Antibody side chains at a binding site on Leptospira FliG

The target is a FliG C-terminal domain protein from Leptospira: MSQEEDEELTLKSFEELSFFDNLALHYLCNETPPQTLALAFMVGDKKVCGSMLGVLEPKRRAFVHDLMTKQQDMPIEKKHAAAQGLLIIAEGLITRKLIRKQGKFYFGTERQ

The starting antibody Fv is: VH: QITLKESGPTLVKPTQTLTLTCTVSGFFSPKRAYHWIRQPPGKALEWLGVIELLLINTYNAAFMSRLTITKDNSKNQVVLTMNNMDPVDTATYYCARSLLALRFFDYWGQGTLVTVSS VL: DIQMTQSPSSLSASVGDRVTITCKASQDVYYKLAWYQQKPGKAPKLLIYDASSLHTGVPDRFSGSGYGTDFTFTISSLQPEDIATYFCQQRVSTPPTFGQGTKLEIK

Folding the sequences together gives this model.
């Protein structure tokens, strides 16, 4: 991990997260700080955000909803930065092989 | 190749504001997160906060009322400001780096001891 | 906050010994646990991340295991340069929190 350098992202847009299977979305949500999820969900594509909320465990989903309410007045540039942050975190999961790209679709790799 | 170096005062009086600067040599990237962590003498490390994506702050709730972390992109610097210092804030203060969202710290500065006393 | 509790608080061992340190979390931290080495007057150095993954450049005599709340750090054959304090750290919740440390000395 320590030697990873900036590379051009495989993921070009937030909408590409719509091609993630549920296990891949689970890994993404689990690696993302809830404050960042809450900010991203305010500006991200509604269908993608709904799918991501849907894979959260109920307690964590409730916490993210609470943060969305509390962070409602955050500057728009921070919300967009958080949405970009999701792509960066997802790219890290792809690099670590926890998510595999196959064609245009992305699949979570089962952990041992 | 990547180094972090903390600089700032080593002695601060109670109630004063502490400002510490972390200078990052090498890569300064939105794919990295920059943290402040302190260690009181003989005690466990305490995480203070982070700046992520060069914009997004998250703070330890225990300190958030008096803590600000900012950046200066022109100087590759991350700045800690901590108000109303008290003798219990005496500690070695570290700047540390992680990958974005991965809150384990792969690079640390050497640390700077800040003593808070009259 | 998630409390991290290490055992033992200090440990004496001979060169070549197998050394084991444990870390318990007050809540489930899954695999999201790191181990650090800290020598006197120095910053911590990352050894193991995500319970069992060895950080680049770290000798393979260091290892970690565990999941959930109970974690083990092992030095398979203690070397003189391994004198240090060792800490665990969880990355599940904010704030990330550290164990109080285990001071390792050579007999």
């Amino acid at each position: 991990m320590s030697q990873e350098e900036d590379e051009e992202l495989t993921l070009k847009s937030f909408e590409e997260l719509s091609f993630f299977d549920n296990l891949a979305l689970h890994y993404l949500c689990n690696e993302t700080p809830p404050q960042t999820l809450a900010l991203a969900f305010m500006v991200g594509d509604k269908k993608v955000c709904g799918s991501m909320l849907g894979v959260l465990e109920p307690k964590r989903r409730a916490f993210v909803h609470d943060l969305m309410t509390k962070q409602q007045d955050m500057p728009i540039e921070k919300k967009h930065a958080a949405a970009q942050g999701l792509l960066i975190i997802a790219e890290g999961l792809i690099t670590r092989k926890l998510i595999r790209k196959q064609g245009k679709f992305y699949f979570g790799t089962e952990r041992q | 190749q990547i180094t972090l170096k903390e600089s700032g005062p080593t002695l601060v009086k109670p109630t004063q504001t502490l400002t510490l600067t972390c200078t990052v040599s090498g890569f300064f990237s939105p794919k990295r997160a920059y943290h402040w962590i302190r260690q009181p003498p003989g005690k466990a490390l305490e995480w203070l906060g982070v700046i992520e994506l060069l914009l997004i702050n998250t703070y330890n709730a225990a300190f958030m009322s008096r803590l600000t972390i900012t950046k200066d992109n022109s100087k590759n610097q991350v700045v800690l400001t901590m108000n109303n210092m008290d003798p219990v804030d005496t500690a070695t203060y570290y700047c540390a780096r992680s990958l974005l969202a991965l809150r384990f710290f792969d690079y640390w500065g050497q640390g700077t001891l800040v003593t808070v006393s009259s | 906050d998630i409390q991290m509790t290490q055992s033992p608080s200090s440990l004496s061992a001979s060169v070549g010994d197998r050394v084991t340190i444990t870390c318990k979390a007050s809540q489930d931290v899954y695999y999201k646990l790191a181990w650090y080495q800290q020598k006197p007057g120095k910053a911590p150095k990352l050894l193991i991340y995500d319970a069992s993954s060895l950080h680049t450049g770290v000798p393979d005599r260091f290892s970690g295991s565990g999941y959930g709340t109970d974690f083990t750090f092992t030095i398979s054959s203690l070397q003189p340069e391994d004198i240090a304090t060792y800490f665990c750290q969880q990355r599940v919740s904010t704030p990330p929190t550290f164990g109080q440390g285990t001071k390792l000395e050579i007999k």

The site is largely helical and mixes nonpolar surface with charged side chains. In the starting design, VH Leu100 and Ala101 cover a patch formed by target Pro33, Gly85, Ile88 and Ile89. VL supplies much of the polar chemistry: its Tyr31 and Arg91 engage target Glu31, and its Asp50 pairs with target Arg96. Antibody residues are labelled VH or VL and numbered sequentially along each chain. Every structure and outcome here is a computational prediction, not a measurement.

The first mutant combines VH Ser29Asn with VL Thr94Tyr, and the predicted effect relative to the start is negative. Neither original residue, in CDR-H1 and CDR-L3 respectively, keeps a steady contact with the target. The mutant cannot be placed reliably, so the contacts do not explain this result.

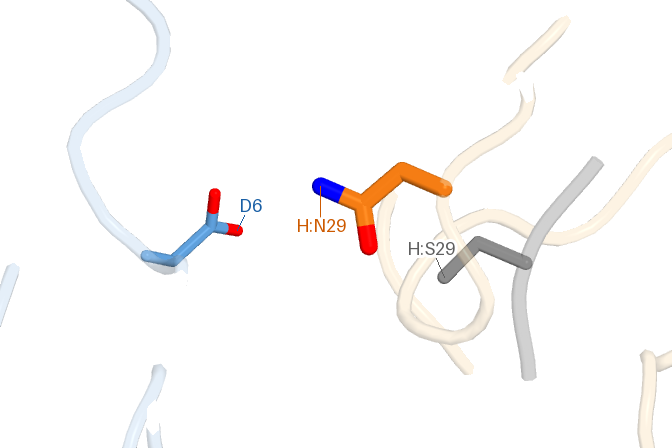
VH Ser29Asn, with the old side chain in gray, the new one in orange and target Asp6 in blue. In every panel, a dashed line is a polar contact in that particular model; the description keeps to bonds found in a majority of the models.

VH Asn57Lys/Phe104Trp is disfavored by the calculation. Asn57 in CDR-H2 only grazes target Lys78, as Phe104 in CDR-H3 does target Met1. A lysine near another lysine could be repelled, and the larger indole could be hard to accommodate, but the mutant's binding geometry is uncertain and neither substitution can be singled out.

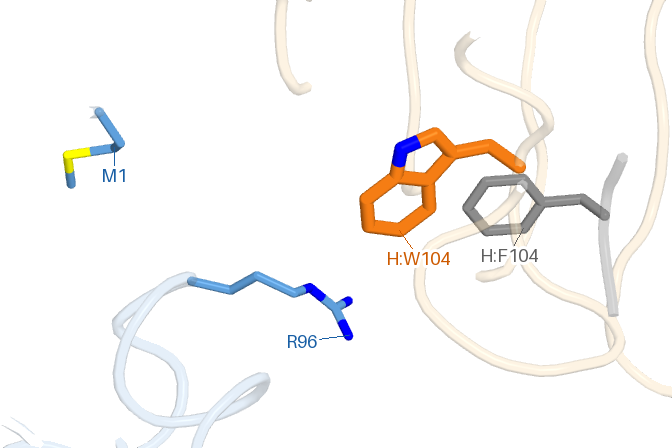
VH Phe104Trp with target Met1 and Arg96.

For VL Tyr31Gln/His55Ala, the predicted effect is negative. Tyr31 in CDR-L1 hydrogen bonds to target Glu31 and rests against target Arg111, while His55 in CDR-L2 has no lasting contact. Glutamine can donate a hydrogen bond but lacks the flat ring, which may matter here. No dependable model of the new contacts emerges.

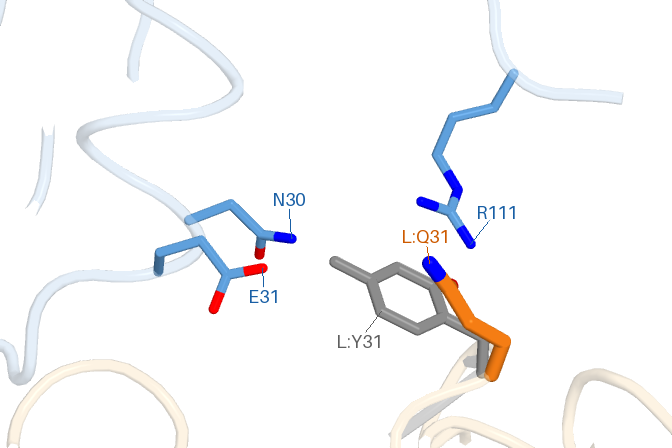
VL Tyr31Gln laid onto the earlier design's pose, with target Asn30, Glu31 and Arg111.

VH Lys31Arg/Arg103Met is disfavored. Lys31 in CDR-H1 lies against target Asp6 and Ile88, and Arg103 in CDR-H3 just brushes target Pro33. One substitution keeps a positive charge but broadens its head group, and the other removes a charge. With the complex poorly defined, either could be responsible.

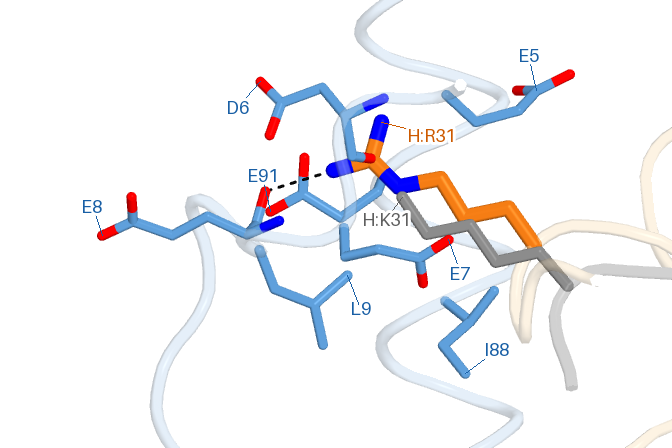
VH Lys31Arg with target Glu5 through Leu9, Ile88 and Glu91.

On its own, VH Lys31Asn has a negative predicted effect. Asparagine is neutral and much shorter than lysine, so it plausibly loses both the packing on target Ile88 and the attraction to the acidic stretch around target Asp6. This is inferred from the starting structure, since the mutant's placement is unreliable.

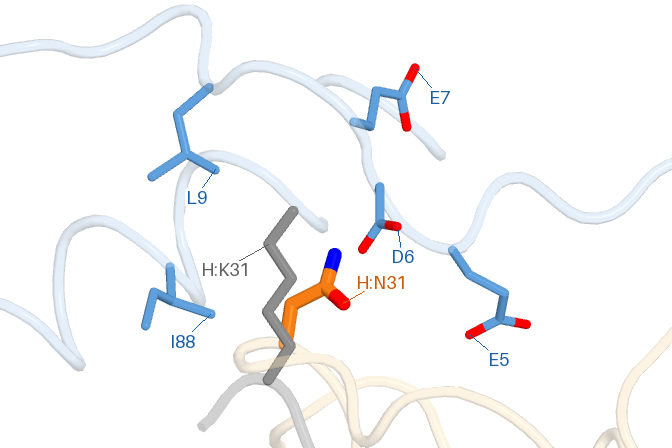
VH Lys31Asn with target residues including Asp6 and Ile88.

VH Leu100Asn/Ala101Ser is disfavored by the calculation. In CDR-H3, Leu100 covers target Gly85, Ile88 and Ile89, and Ala101 sits against target Pro33 and Ile89. The new contacts are unresolved, but polar groups here would probably give up water without finding good hydrogen bond partners.

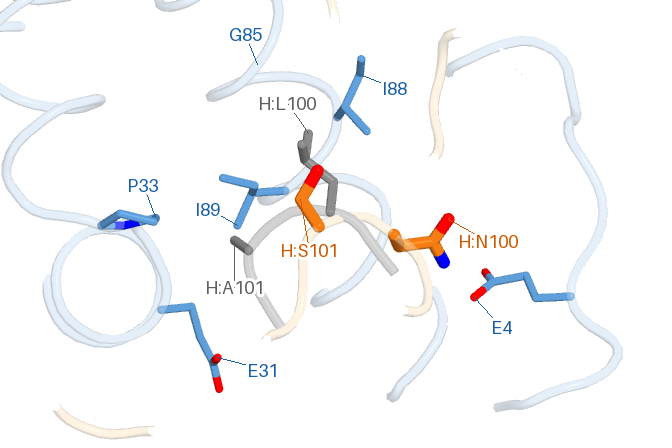
VH Leu100Asn/Ala101Ser overlaid on the earlier design's pose, with target residues including Pro33, Gly85, Ile88 and Ile89.

With VH Lys31Leu, the predicted effect is negative. Leucine could in principle pack on target Ile88 as the lysine's carbon chain does, yet no convincing complex results. Hydrophobicity alone seems insufficient, and lysine's charge or unbranched reach may count too.

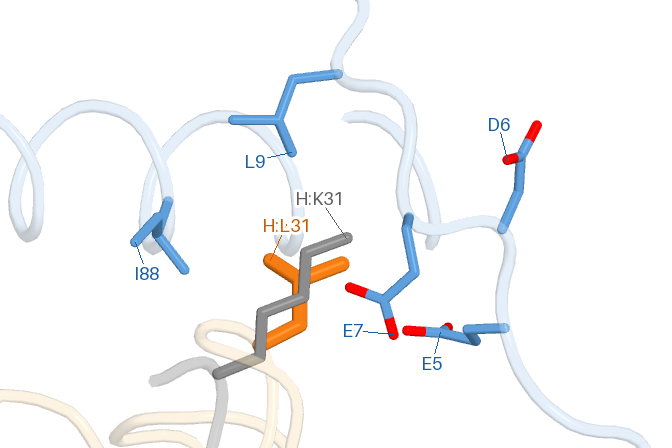
VH Lys31Leu with target Glu5, Asp6, Glu7, Leu9 and Ile88.

Pairing VH Lys31Arg with VL Arg91Ile is disfavored. Arg91 in CDR-L3 forms a salt bridge with target Glu31 but also lies near the like charge of target Arg96. Isoleucine would remove attraction and repulsion together. The mutant's orientation is uncertain, and because VH Lys31Arg is also present, the lost bridge is only one possible cause.

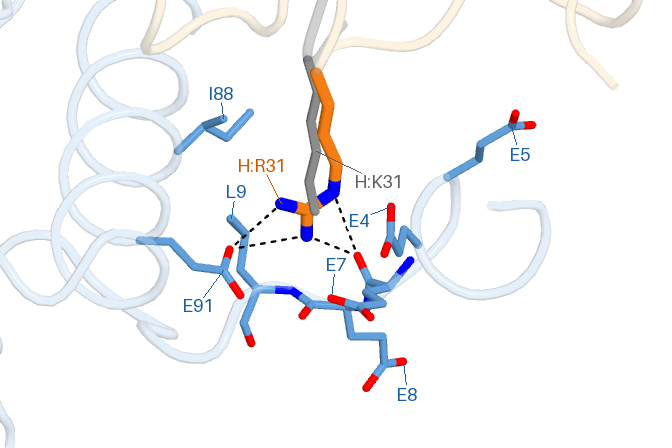
VH Lys31Arg with target residues including Glu4, Ile88 and Glu91.

VL Tyr31Asn gives a negative predicted effect. Although the mutant has no well-defined binding mode, the single substitution points to the tyrosine itself. Asparagine is probably too short to keep the hydrogen bond to target Glu31, and it offers little surface to target Arg111.

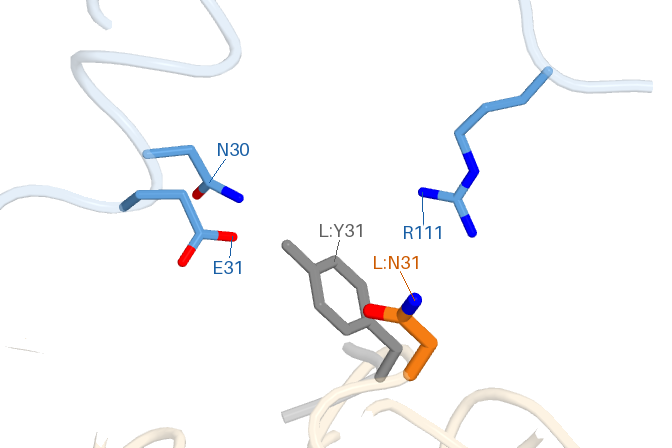
VL Tyr31Asn with target Asn30, Glu31 and Arg111.

VH Arg32Asn/Arg103Gly is disfavored by the calculation. Arg32 in CDR-H1 hydrogen bonds to the backbone of target Glu4, which asparagine may not reach. The pair also removes positive charge, and glycine may loosen CDR-H3. The modelled complex is too uncertain to separate these possibilities.

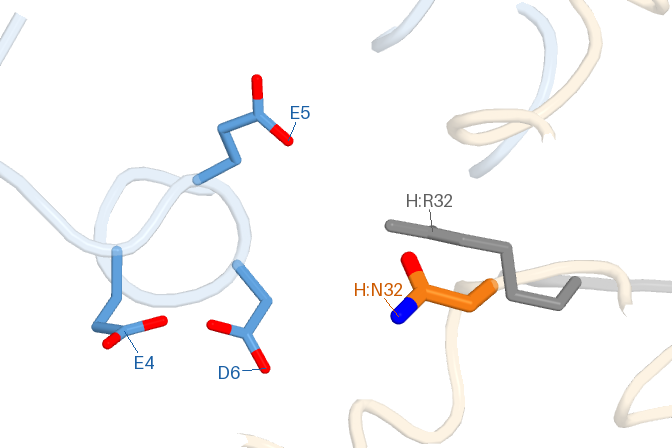
VH Arg32Asn with target Glu4, Glu5 and Asp6.

For VH Ala101Ser alone, the predicted effect is negative, leaving the start as the best design so far. Serine adds just a hydroxyl where alanine meets target Pro33 and Ile89, yet the antibody cannot be positioned with confidence. That suggests this nonpolar spot has little tolerance for polarity or added size.

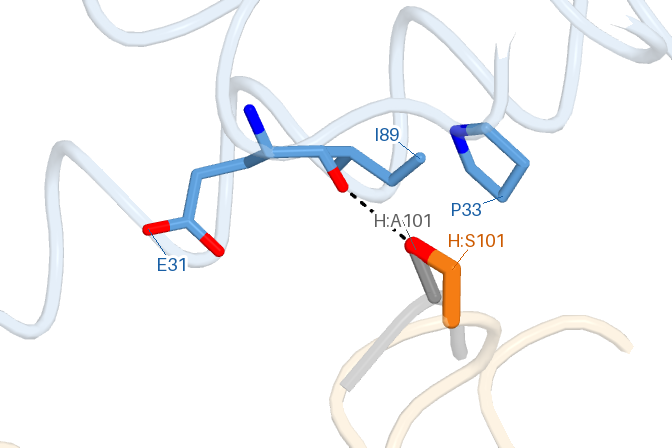
VH Ala101Ser with target Glu31, Pro33 and Ile89.

VH Ile56Asp is strongly favored by the calculation. In CDR-H2, isoleucine rests on target Ala81 and Ala82, whereas aspartate forms a salt bridge with target Lys78. Packing also appears elsewhere: VH Phe104 and the framework residue VL Tyr49 meet target Arg96, and VL Tyr31 reaches target Leu98. The charge pair seems to suit this helix better than contact with small alanines, and it may help seat the whole Fv. This becomes the best design so far, and Asp56 is carried forward.

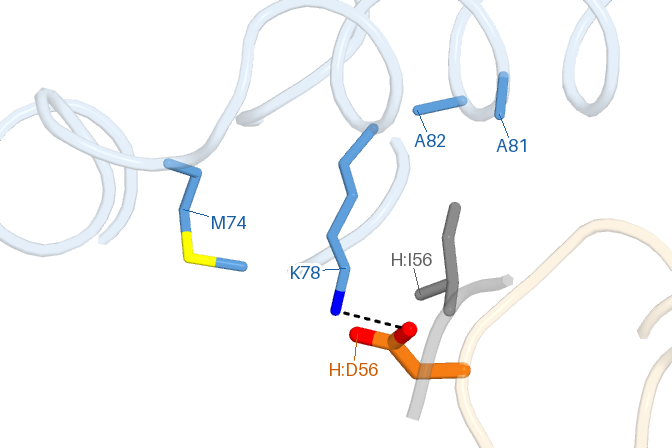
VH Ile56Asp with target Met74, Lys78, Ala81 and Ala82.

On that background, VL Tyr31Gln/Asp50Glu has a strongly negative predicted effect. Before the change, Tyr31 touches target Tyr27, Leu98 and Arg111 and hydrogen bonds to target Glu31. Asp50 in CDR-L2 makes a salt bridge with target Arg96 and a backbone hydrogen bond with target Arg111. Losing the ring and lengthening the acid could each upset this network, but there is no trustworthy mutant structure to show how.

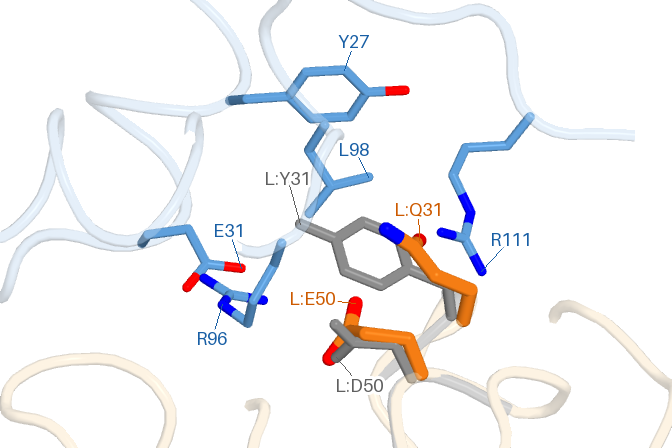
VL Tyr31Gln/Asp50Glu superimposed on the earlier design's pose, with target Tyr27, Glu31, Arg96, Leu98 and Arg111.

VH Lys31Tyr together with VL Tyr31Met is heavily disfavored. In VH, a bulky neutral ring replaces the flexible lysine lying on target Ile88. In VL, methionine keeps some nonpolar surface but has no hydroxyl for target Glu31. The resulting arrangement is unclear, and both substitutions may contribute.

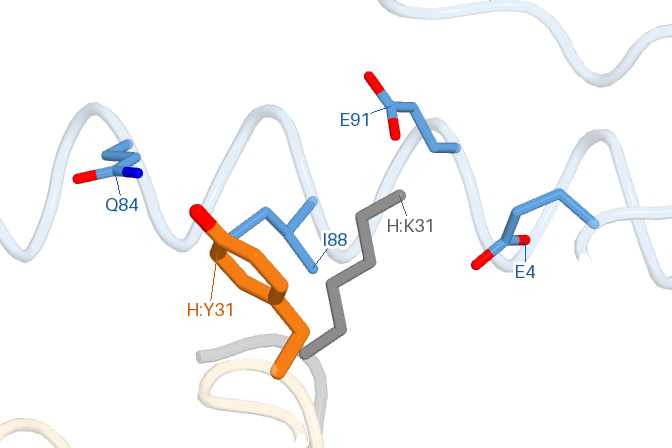
VH Lys31Tyr laid onto the earlier design's pose, with target Glu4, Gln84, Ile88 and Glu91.

For VH Leu99Trp with VL Val92Asp, the predicted effect is positive. Neither original residue has a steady target contact. Trp99 in CDR-H3 lies across target Ile88, Glu91 and Gly92 and hydrogen bonds to the Ile88 backbone, while Asp92 in CDR-L3 only skims target Asn30. A glycine leaves a helix surface open, which may suit the broad indole. The antibody also shifts: VL Tyr31 packs against target Glu31 and VL Lys32 against target Asn30, although VL Asp50 comes near the like charge of that glutamate. The tryptophan has the more evident contacts, but neither substitution is tested alone. Both join the best design so far.

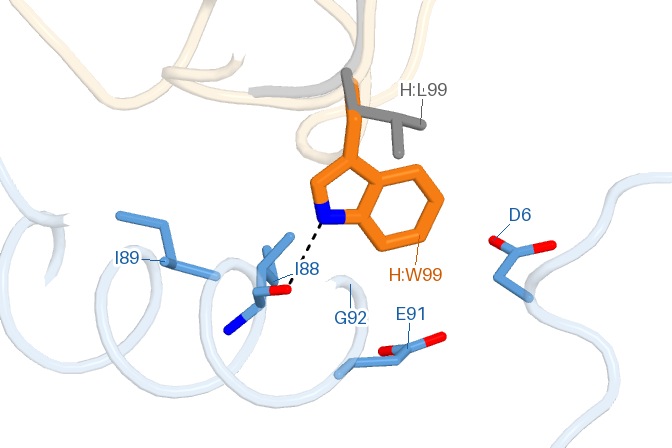
VH Leu99Trp with target Asp6, Ile88, Ile89, Glu91 and Gly92.

Adding VH Phe28Leu and VL His55Gln is about neutral in the calculation. These CDR-H1 and CDR-L2 positions make no persistent contact with the target before or after, which fits the result. Neither substitution is kept.

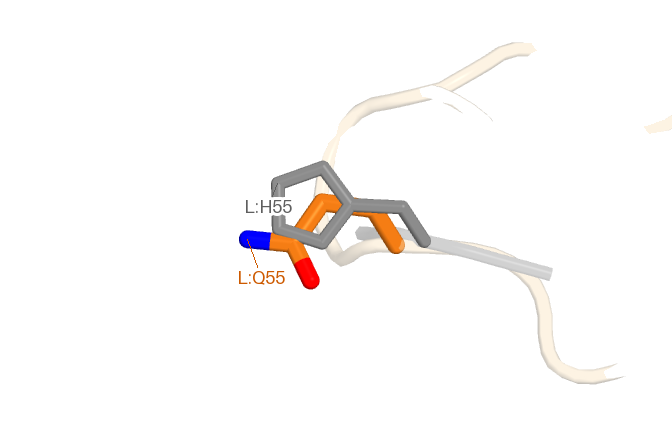
VL His55Gln, with no target residue close enough to be drawn.

VH Asp56Trp is disfavored relative to the best design so far. The tryptophan finds packing against target Gln35 and Leu39 but gives up the salt bridge with target Lys78. As with isoleucine here, nonpolar contact appears to be worth less than the charge pair, and the aspartate stays.

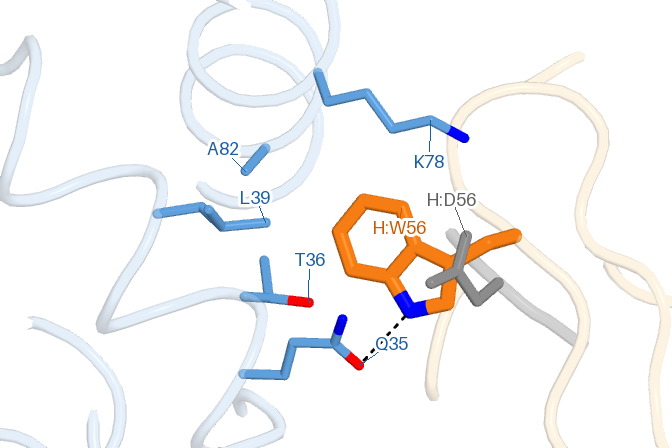
VH Asp56Trp with target Gln35, Thr36, Leu39, Lys78 and Ala82.

The best design overall carries VH Ile56Asp/Leu99Trp and VL Val92Asp. The calculation strongly favors it over the start and models its interface with confidence.

Its sequence is: VH: QITLKESGPTLVKPTQTLTLTCTVSGFFSPKRAYHWIRQPPGKALEWLGVIELLLDNTYNAAFMSRLTITKDNSKNQVVLTMNNMDPVDTATYYCARSWLALRFFDYWGQGTLVTVSS VL: DIQMTQSPSSLSASVGDRVTITCKASQDVYYKLAWYQQKPGKAPKLLIYDASSLHTGVPDRFSGSGYGTDFTFTISSLQPEDIATYFCQQRDSTPPTFGQGTKLEIK

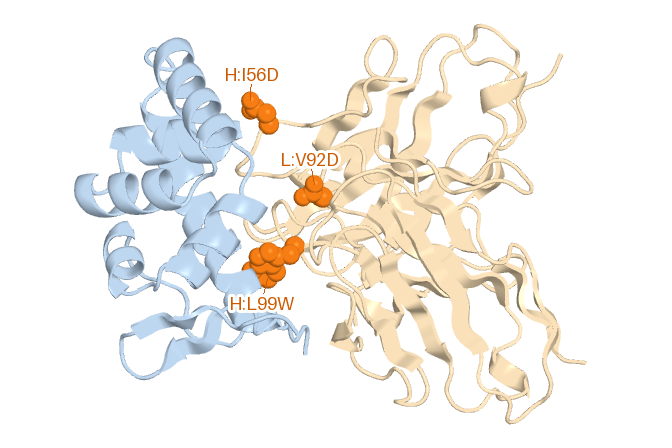
The whole final complex, with the target in pale blue, the antibody in pale orange and the side chains that differ from the start as orange spheres.

Against this target, the predictions favor a nonpolar CDR-H3 contact surrounded by matched charges. The clearest preference is for aspartate at VH 56, facing target Lys78, over isoleucine or tryptophan. VH Leu100 and Ala101 suit the patch around target Pro33, Ile88 and Ile89, where even serine at VH 101 is disfavored. VH Trp99, favored in company with VL Asp92, extends that cover to target Gly92. VH 31 does best as lysine, which in the final model lies along target Ile88 and forms a salt bridge with target Glu91.

On the VL side, the predictions favor keeping Tyr31, whose ring meets target Tyr27 and Leu98 while it hydrogen bonds to target Glu31. They also support retaining VL Asp50 opposite target Arg96 and VL Arg91 opposite target Glu31, though these are only varied alongside other substitutions. What they advise against is making the CDR-H3 patch polar, shortening VH Lys31 or VL Tyr31, or trading the salt bridge at VH 56 for bulk.